The target is a 4Fe-4S ferredoxin-type domain-containing protein from an unclassified Anaerolineae bacterium, or possibly one domain of it.

Target sequence: MVVLKGMSAMIQNSKTQIQAVPWVNVALCQACDKCLARSICRSKALVQLDREEPPFVDGSRCYGCDLCIPACPFGAIGLNQ

Starting design, an 84-residue minibinder: SPRYYMVAMLRRRIARRLGVSKSNIQFNIDTRNRLVEIALDYRGRSVRVLFMVEDRVTRRWLRMVIRELVRRYRELVREVEAQQ

The site is mostly loops, where target W23, V47, L49 and F56 offer hydrophobic surface alongside polar E53, D58, S60 and R61. The binder meets it with its first helix, three strands and connecting loops. All structures and binding effects here are computed rather than measured, and may be mistaken.

Each trial alters the best design so far and is compared with it. Mutations, always in the binder, carry forward only if the variant ranks higher.

What does A39L+V49L do, when A39 rests on target W23 and V49 has no steady target contact?

Prediction: The variant ranks lower, and its position on the target becomes uncertain. Leucine may crowd target W23, though either mutation could be responsible.

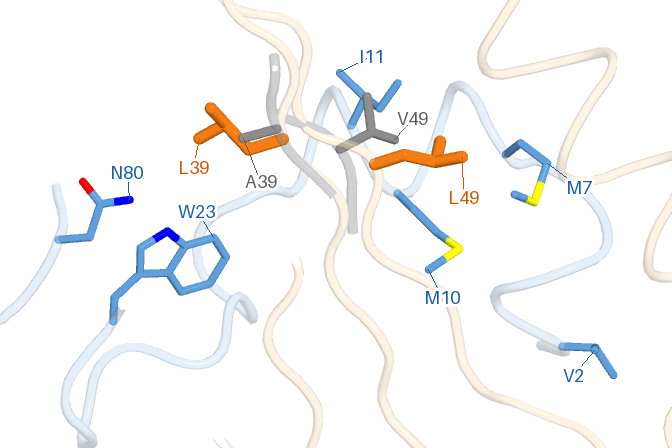
A39L+V49L with target V2, M7, M10 and W23, showing old side chains in gray, new ones in orange and target residues in blue. Each close-up shows one of several predicted models, with close polar atoms joined by dashes; the text counts only contacts that most of the models share.

How does V7F+N28L fare? V7 touches target L49 and F56, while N28 lies against target W23 and V57 and hydrogen-bonds to the target backbone at P22 and V57.

Prediction: It is predicted to bind worse, with no reliable binding arrangement. Leucine cannot make asparagine's side-chain hydrogen bonds and phenylalanine may be too bulky, but the effects are not separated.

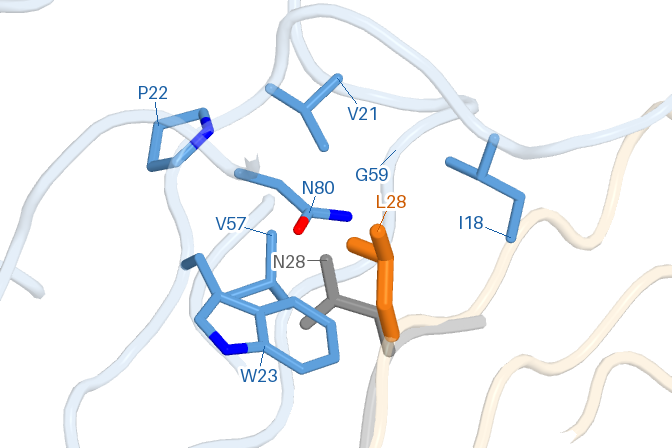
N28L with target P22, W23 and V57.

What about N28W+L35I, which replaces that same asparagine along with a leucine touching target I18?

Prediction: The ranking is about the same. Binder W28 contacts target V21, W23, V57 and G59 and still hydrogen-bonds to the P22 backbone. Binder I35 makes no steady contact, while binder S23 now reaches target P54. Gains and losses may cancel.

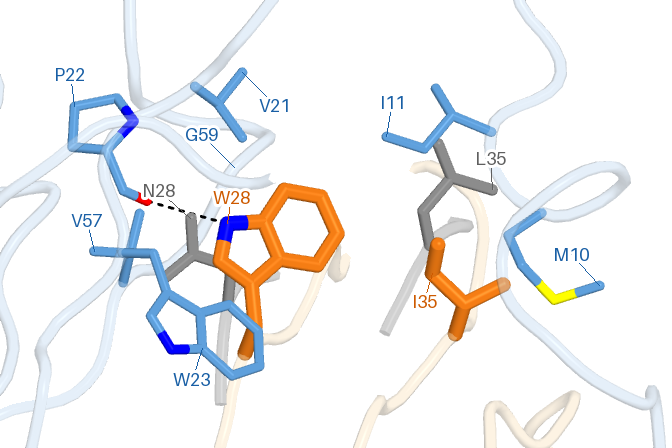
N28W+L35I with target V21, P22, W23, V57 and G59.

What follows from D30Q+L50I? D30 only grazes target I18, D58, G59 and S60, and L50 sits against target T16, Q17 and I18.

Prediction: Predicted affinity falls sharply, and the binder cannot be placed with confidence. Isoleucine branches nearer the backbone and might fit poorly, but the longer glutamine could also be the cause.

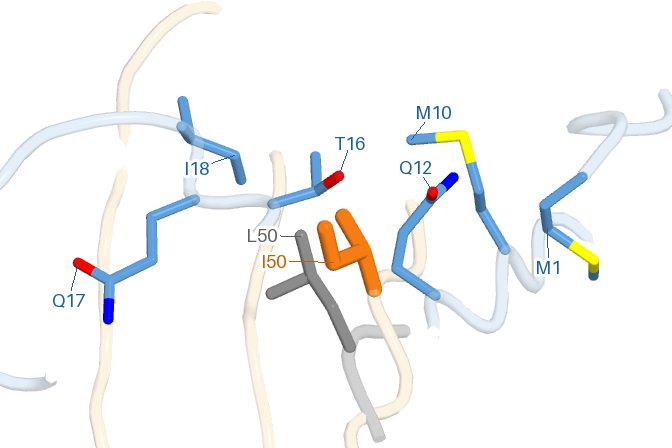
L50I with target T16, Q17 and I18.

How does Y4F+R48A compare? Y4 lies against target V47, L49, F56 and D58 and hydrogen-bonds to D58 and R61. Binder R48 touches target W23 and hydrogen-bonds to target N80.

Prediction: This pair ranks far lower and yields no dependable complex. Both mutations remove hydrogen-bonding groups, a plausible cost that cannot be assigned to either alone.

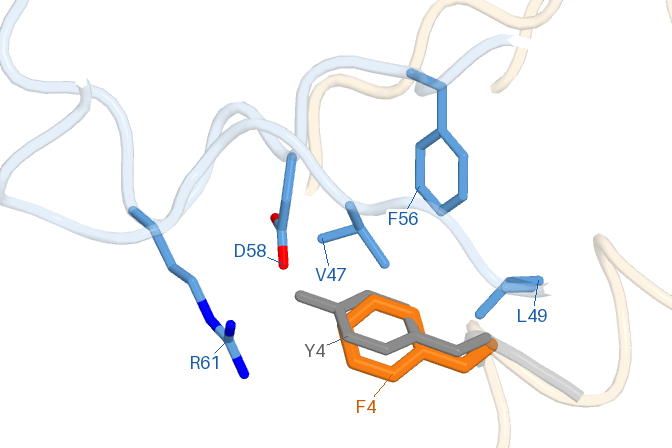
Y4F with target V47, L49, F56, D58 and R61.

What happens with I29R? I29 nestles against target F56 and D58, while its backbone hydrogen-bonds to the target backbone at V57 and G59.

Prediction: The design is predicted to bind far worse, and its placement is unresolved. A long, charged side chain probably suits target F56 poorly and may unsettle the backbone pairing.

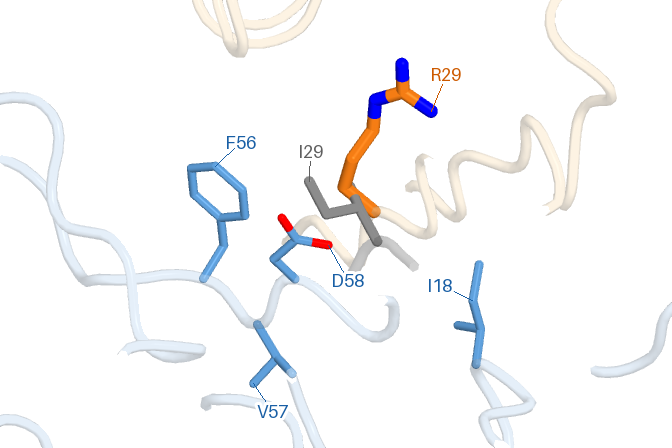
I29R with target F56, V57 and D58.

And I29F, which puts an aromatic ring in place of that isoleucine beside target F56?

Prediction: It ranks far lower, with no convincing fit. Hydrophobicity alone seems insufficient, perhaps because the ring is too large for the space.

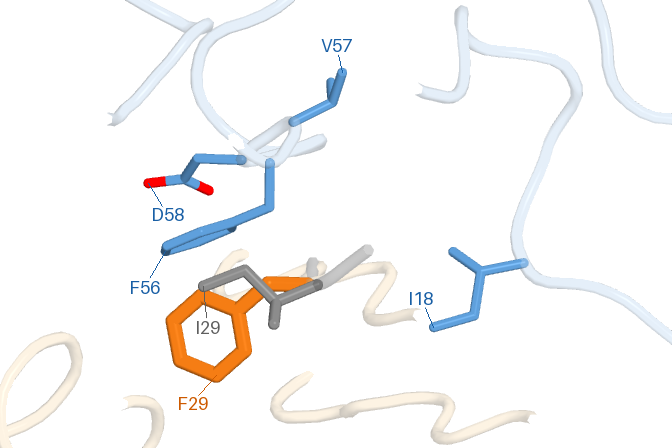
I29F with target F56, V57 and D58.

Does E68I matter, given that this glutamate in the binder's second helix has no steady target contact?

Prediction: Predicted affinity falls, and the binding geometry becomes unclear. The contacts do not explain why.

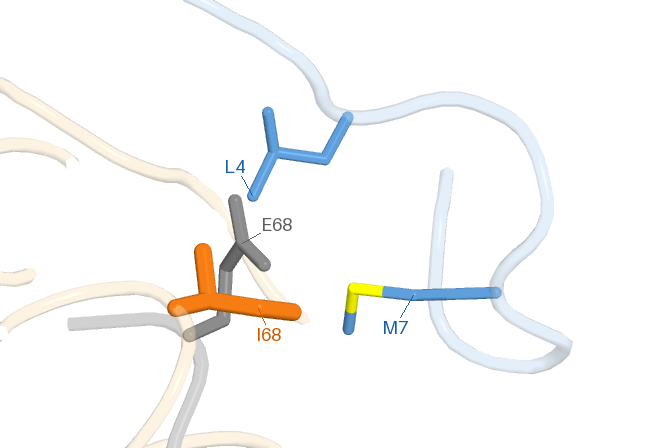
E68I with target L4 and M7.

What does N28R do to the position that hydrogen-bonds to the target backbone at P22 and V57?

Prediction: Predicted affinity hardly changes. Arginine bonds instead to the target backbone at I18 and V21, touching both residues and W23. Binder Q26 loses its hydrogen bond to target V24, and binder R32 its packing against target S60. The new contacts may simply offset those lost.

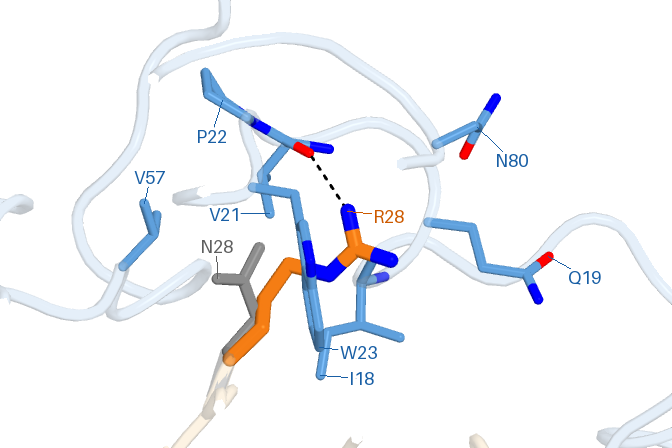
N28R with target I18, V21, P22 and W23.

Where does I29K rank, with lysine replacing the isoleucine against target F56 and D58?

Prediction: It ranks far lower, without a trustworthy bound structure. Although lysine could in principle pair with target D58, compact nonpolar packing appears to matter more here.

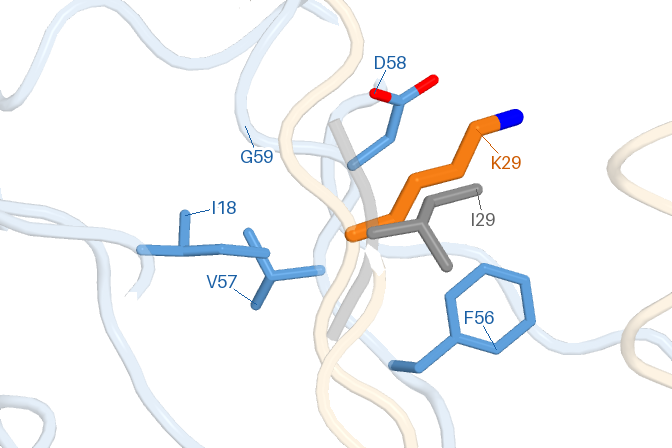
I29K, laid onto the earlier design's pose, with target F56, V57, D58 and G59.

What comes of the loop mutations S23E+T31V? S23 brushes target V26, E52 and P54, and T31 hydrogen-bonds to target S60.

Prediction: The variant is predicted to bind worse, and how it sits is uncertain. Valine lacks threonine's hydroxyl, and glutamate may repel target E52; either could contribute.

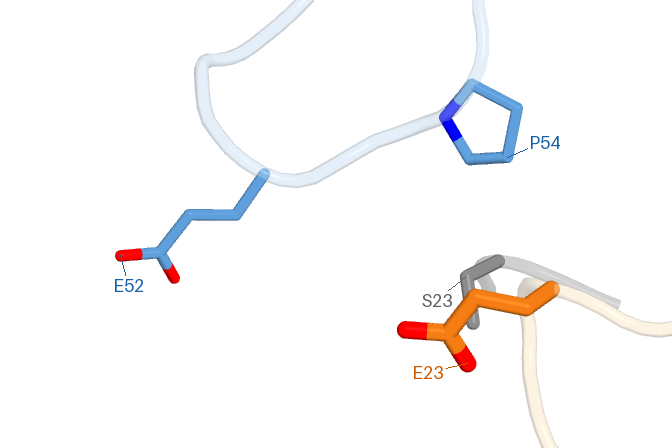
S23E with target E52 and P54.

How does R11S+I29L fare, when R11 forms a salt bridge with target E53 and I29 meets target F56 and D58?

Prediction: Predicted affinity falls, and no clear binding mode emerges. Serine cannot keep the salt bridge, and even leucine may be an awkward shape at position 29, but neither change is isolated.

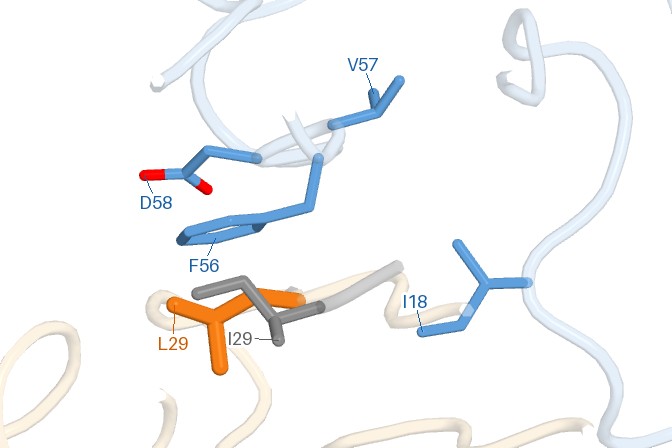
I29L with target F56, V57 and D58.

What is the effect of E37A, which shortens a second-strand glutamate lying against target W23?

Prediction: Predicted affinity rises, and E37A is carried forward. Alanine touches both target I18 and W23, although binder Q26 loses its hydrogen bond to target V24 and binder R48 leaves target W23. A small, uncharged side chain probably suits this hydrophobic patch better than a carboxylate.

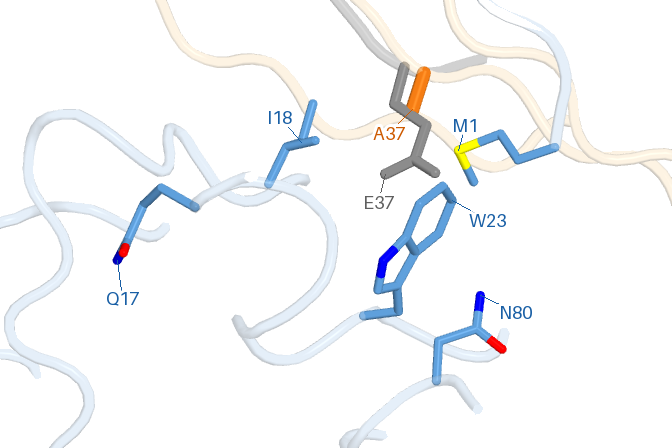
E37A with target I18 and W23.

What about Y4I? The tyrosine now contacts target V47, L49, F56 and D58, with a hydrogen bond to D58.

Prediction: It ranks lower than the best design so far. Isoleucine reaches only target L49. Binder T31 also loses a backbone hydrogen bond to target D58, while binder D30 no longer sits close to that like charge. Tyrosine's reach and hydroxyl are probably both missed.

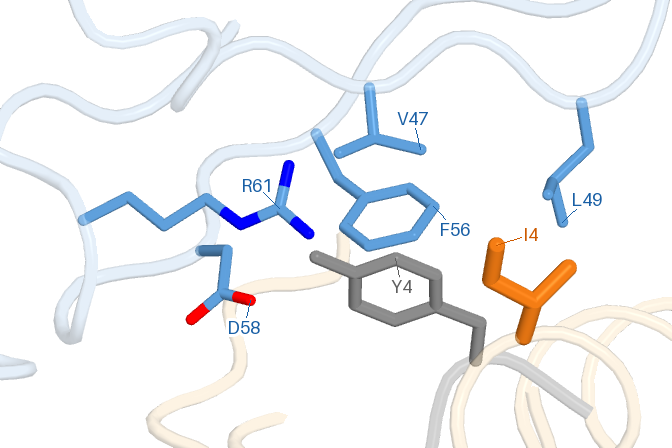
Y4I with target V47, L49, F56 and D58.

How does Y4L+F51L compare, changing that tyrosine and a third-strand phenylalanine that skims target L4?

Prediction: It is predicted to bind far worse. The leucine at position 4 keeps only target L49 and F56. Binder L51 and V49 gain packing with target L4, and binder M52 with target M10, but binder V7, R11 and L50 lose packing with target L49, E53 and I18, respectively. The gains apparently cannot repay losses at the main site.

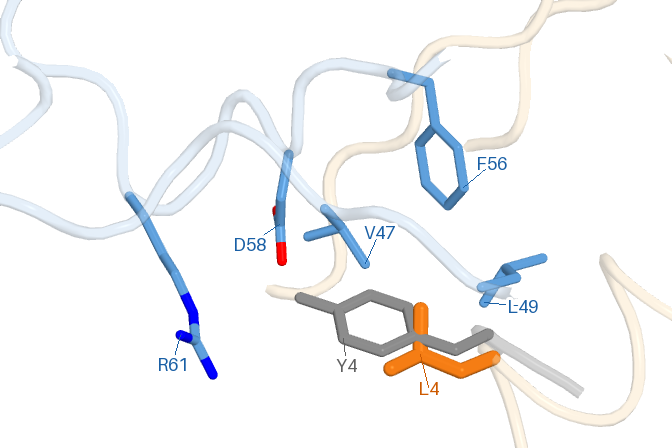
Y4L with target V47, L49, F56 and D58.

What does F27M+M52P do? F27, in the first strand, rests on target F56, and M52, in the third, lightly touches target L4.

Prediction: The pair ranks higher, and both mutations join E37A. Binder M27 only brushes target W23, F56 and V57, while binder P52 meets target M7. Binder Y5 gains target L49 as binder V7 loses it, binder S23 settles against target V26 and A27, and binder R11 loses its packing and salt bridge with target E53. The binder may seat itself differently, though neither mutation can be credited alone.

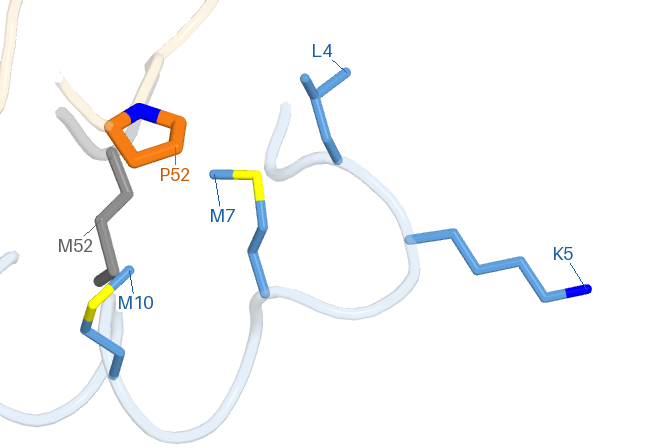
M52P with target L4, K5, M7 and M10.

What happens with Q26L+V70A? Q26 contacts target W23, N25 and V26 and hydrogen-bonds to the V26 backbone. V70, in the binder's second helix, has no steady target partner.

Prediction: The design is predicted to bind better, so both mutations stay. Binder L26 lies against target W23, V24, N25 and Q81, and the salt bridge from binder R11 to target E53 returns. Binder A70 makes no steady contact. Leucine's nonpolar packing is a plausible cause, but V70A may contribute indirectly.

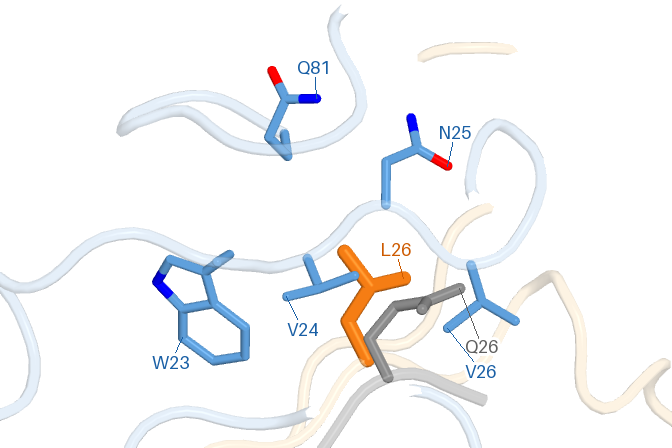
Q26L with target W23, V24, N25 and Q81.

Does S23A matter, taking the hydroxyl from a loop serine that touches target V26 and A27?

Prediction: Predicted affinity falls. Alanine keeps the contact with target A27 but loses V26, suggesting that the hydroxyl helps the two loops fit together.

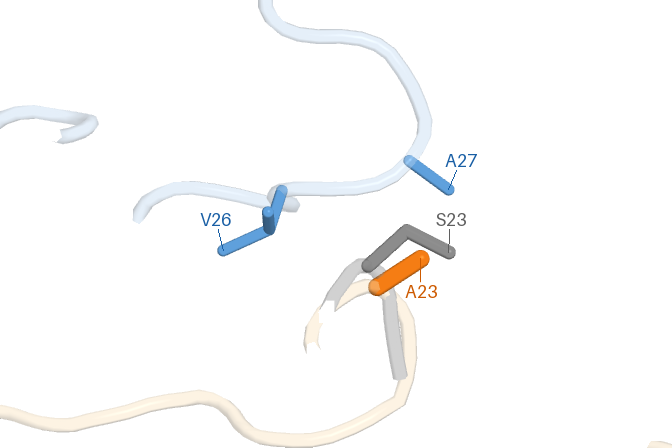
S23A with target V26 and A27.

Where does A39E+R67L rank, when A39 sits on target W23 and R67 has no steady target contact?

Prediction: It ranks lower. Binder E39 still touches target W23 and binder L67 gains no partner, while binder R48 loses a hydrogen bond to the target backbone at Q81. Added bulk or charge beside the tryptophan may be unfavorable, though R67L could share responsibility.

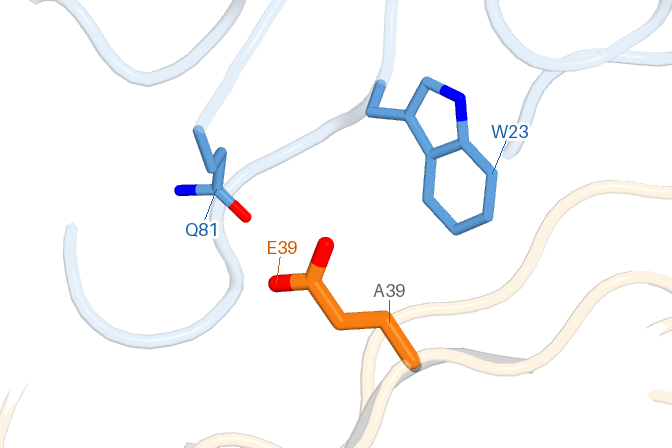
A39E with target W23 and Q81.

Which design is best overall? It carries Q26L+F27M+E37A+M52P+V70A, ranks far higher than the start, and has a confidently predicted interface.

Final sequence: SPRYYMVAMLRRRIARRLGVSKSNILMNIDTRNRLVAIALDYRGRSVRVLFPVEDRVTRRWLRMVIRELARRYRELVREVEAQQ

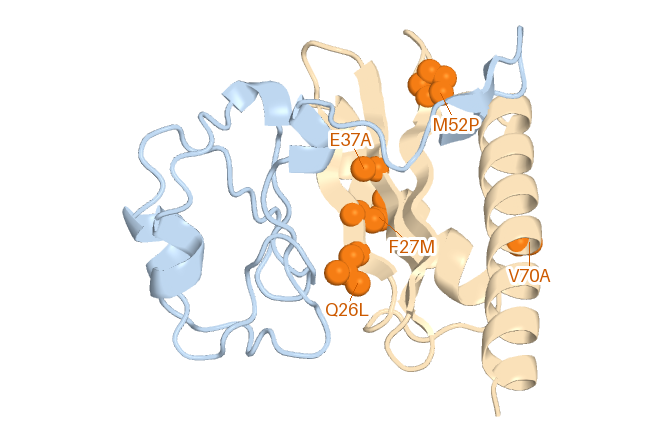
The whole final complex, with the target pale blue, the binder pale orange and side chains that differ from the start as orange spheres.

What does this target want from a binder? The predictions favor a strand paired with the target backbone at V57 and G59, with binder I29 against target F56. They also favor tyrosine at binder position 4, its ring covering target V47, L49 and F56 and its hydroxyl suited to target D58 and R61.

Around target W23, they favor alanine at binder position 37 and, on evidence from paired mutations, alanine at 39 and leucine at 26. Binder position 28 seems to accept varied sizes if the side chain can hydrogen-bond to the target backbone. Serine suits binder position 23, while binder R11, T31, R32 and R48 supply polar links.

The changes to avoid are charged or aromatic residues at binder position 29, aliphatic replacements for binder Y4, and probably acidic side chains against target W23.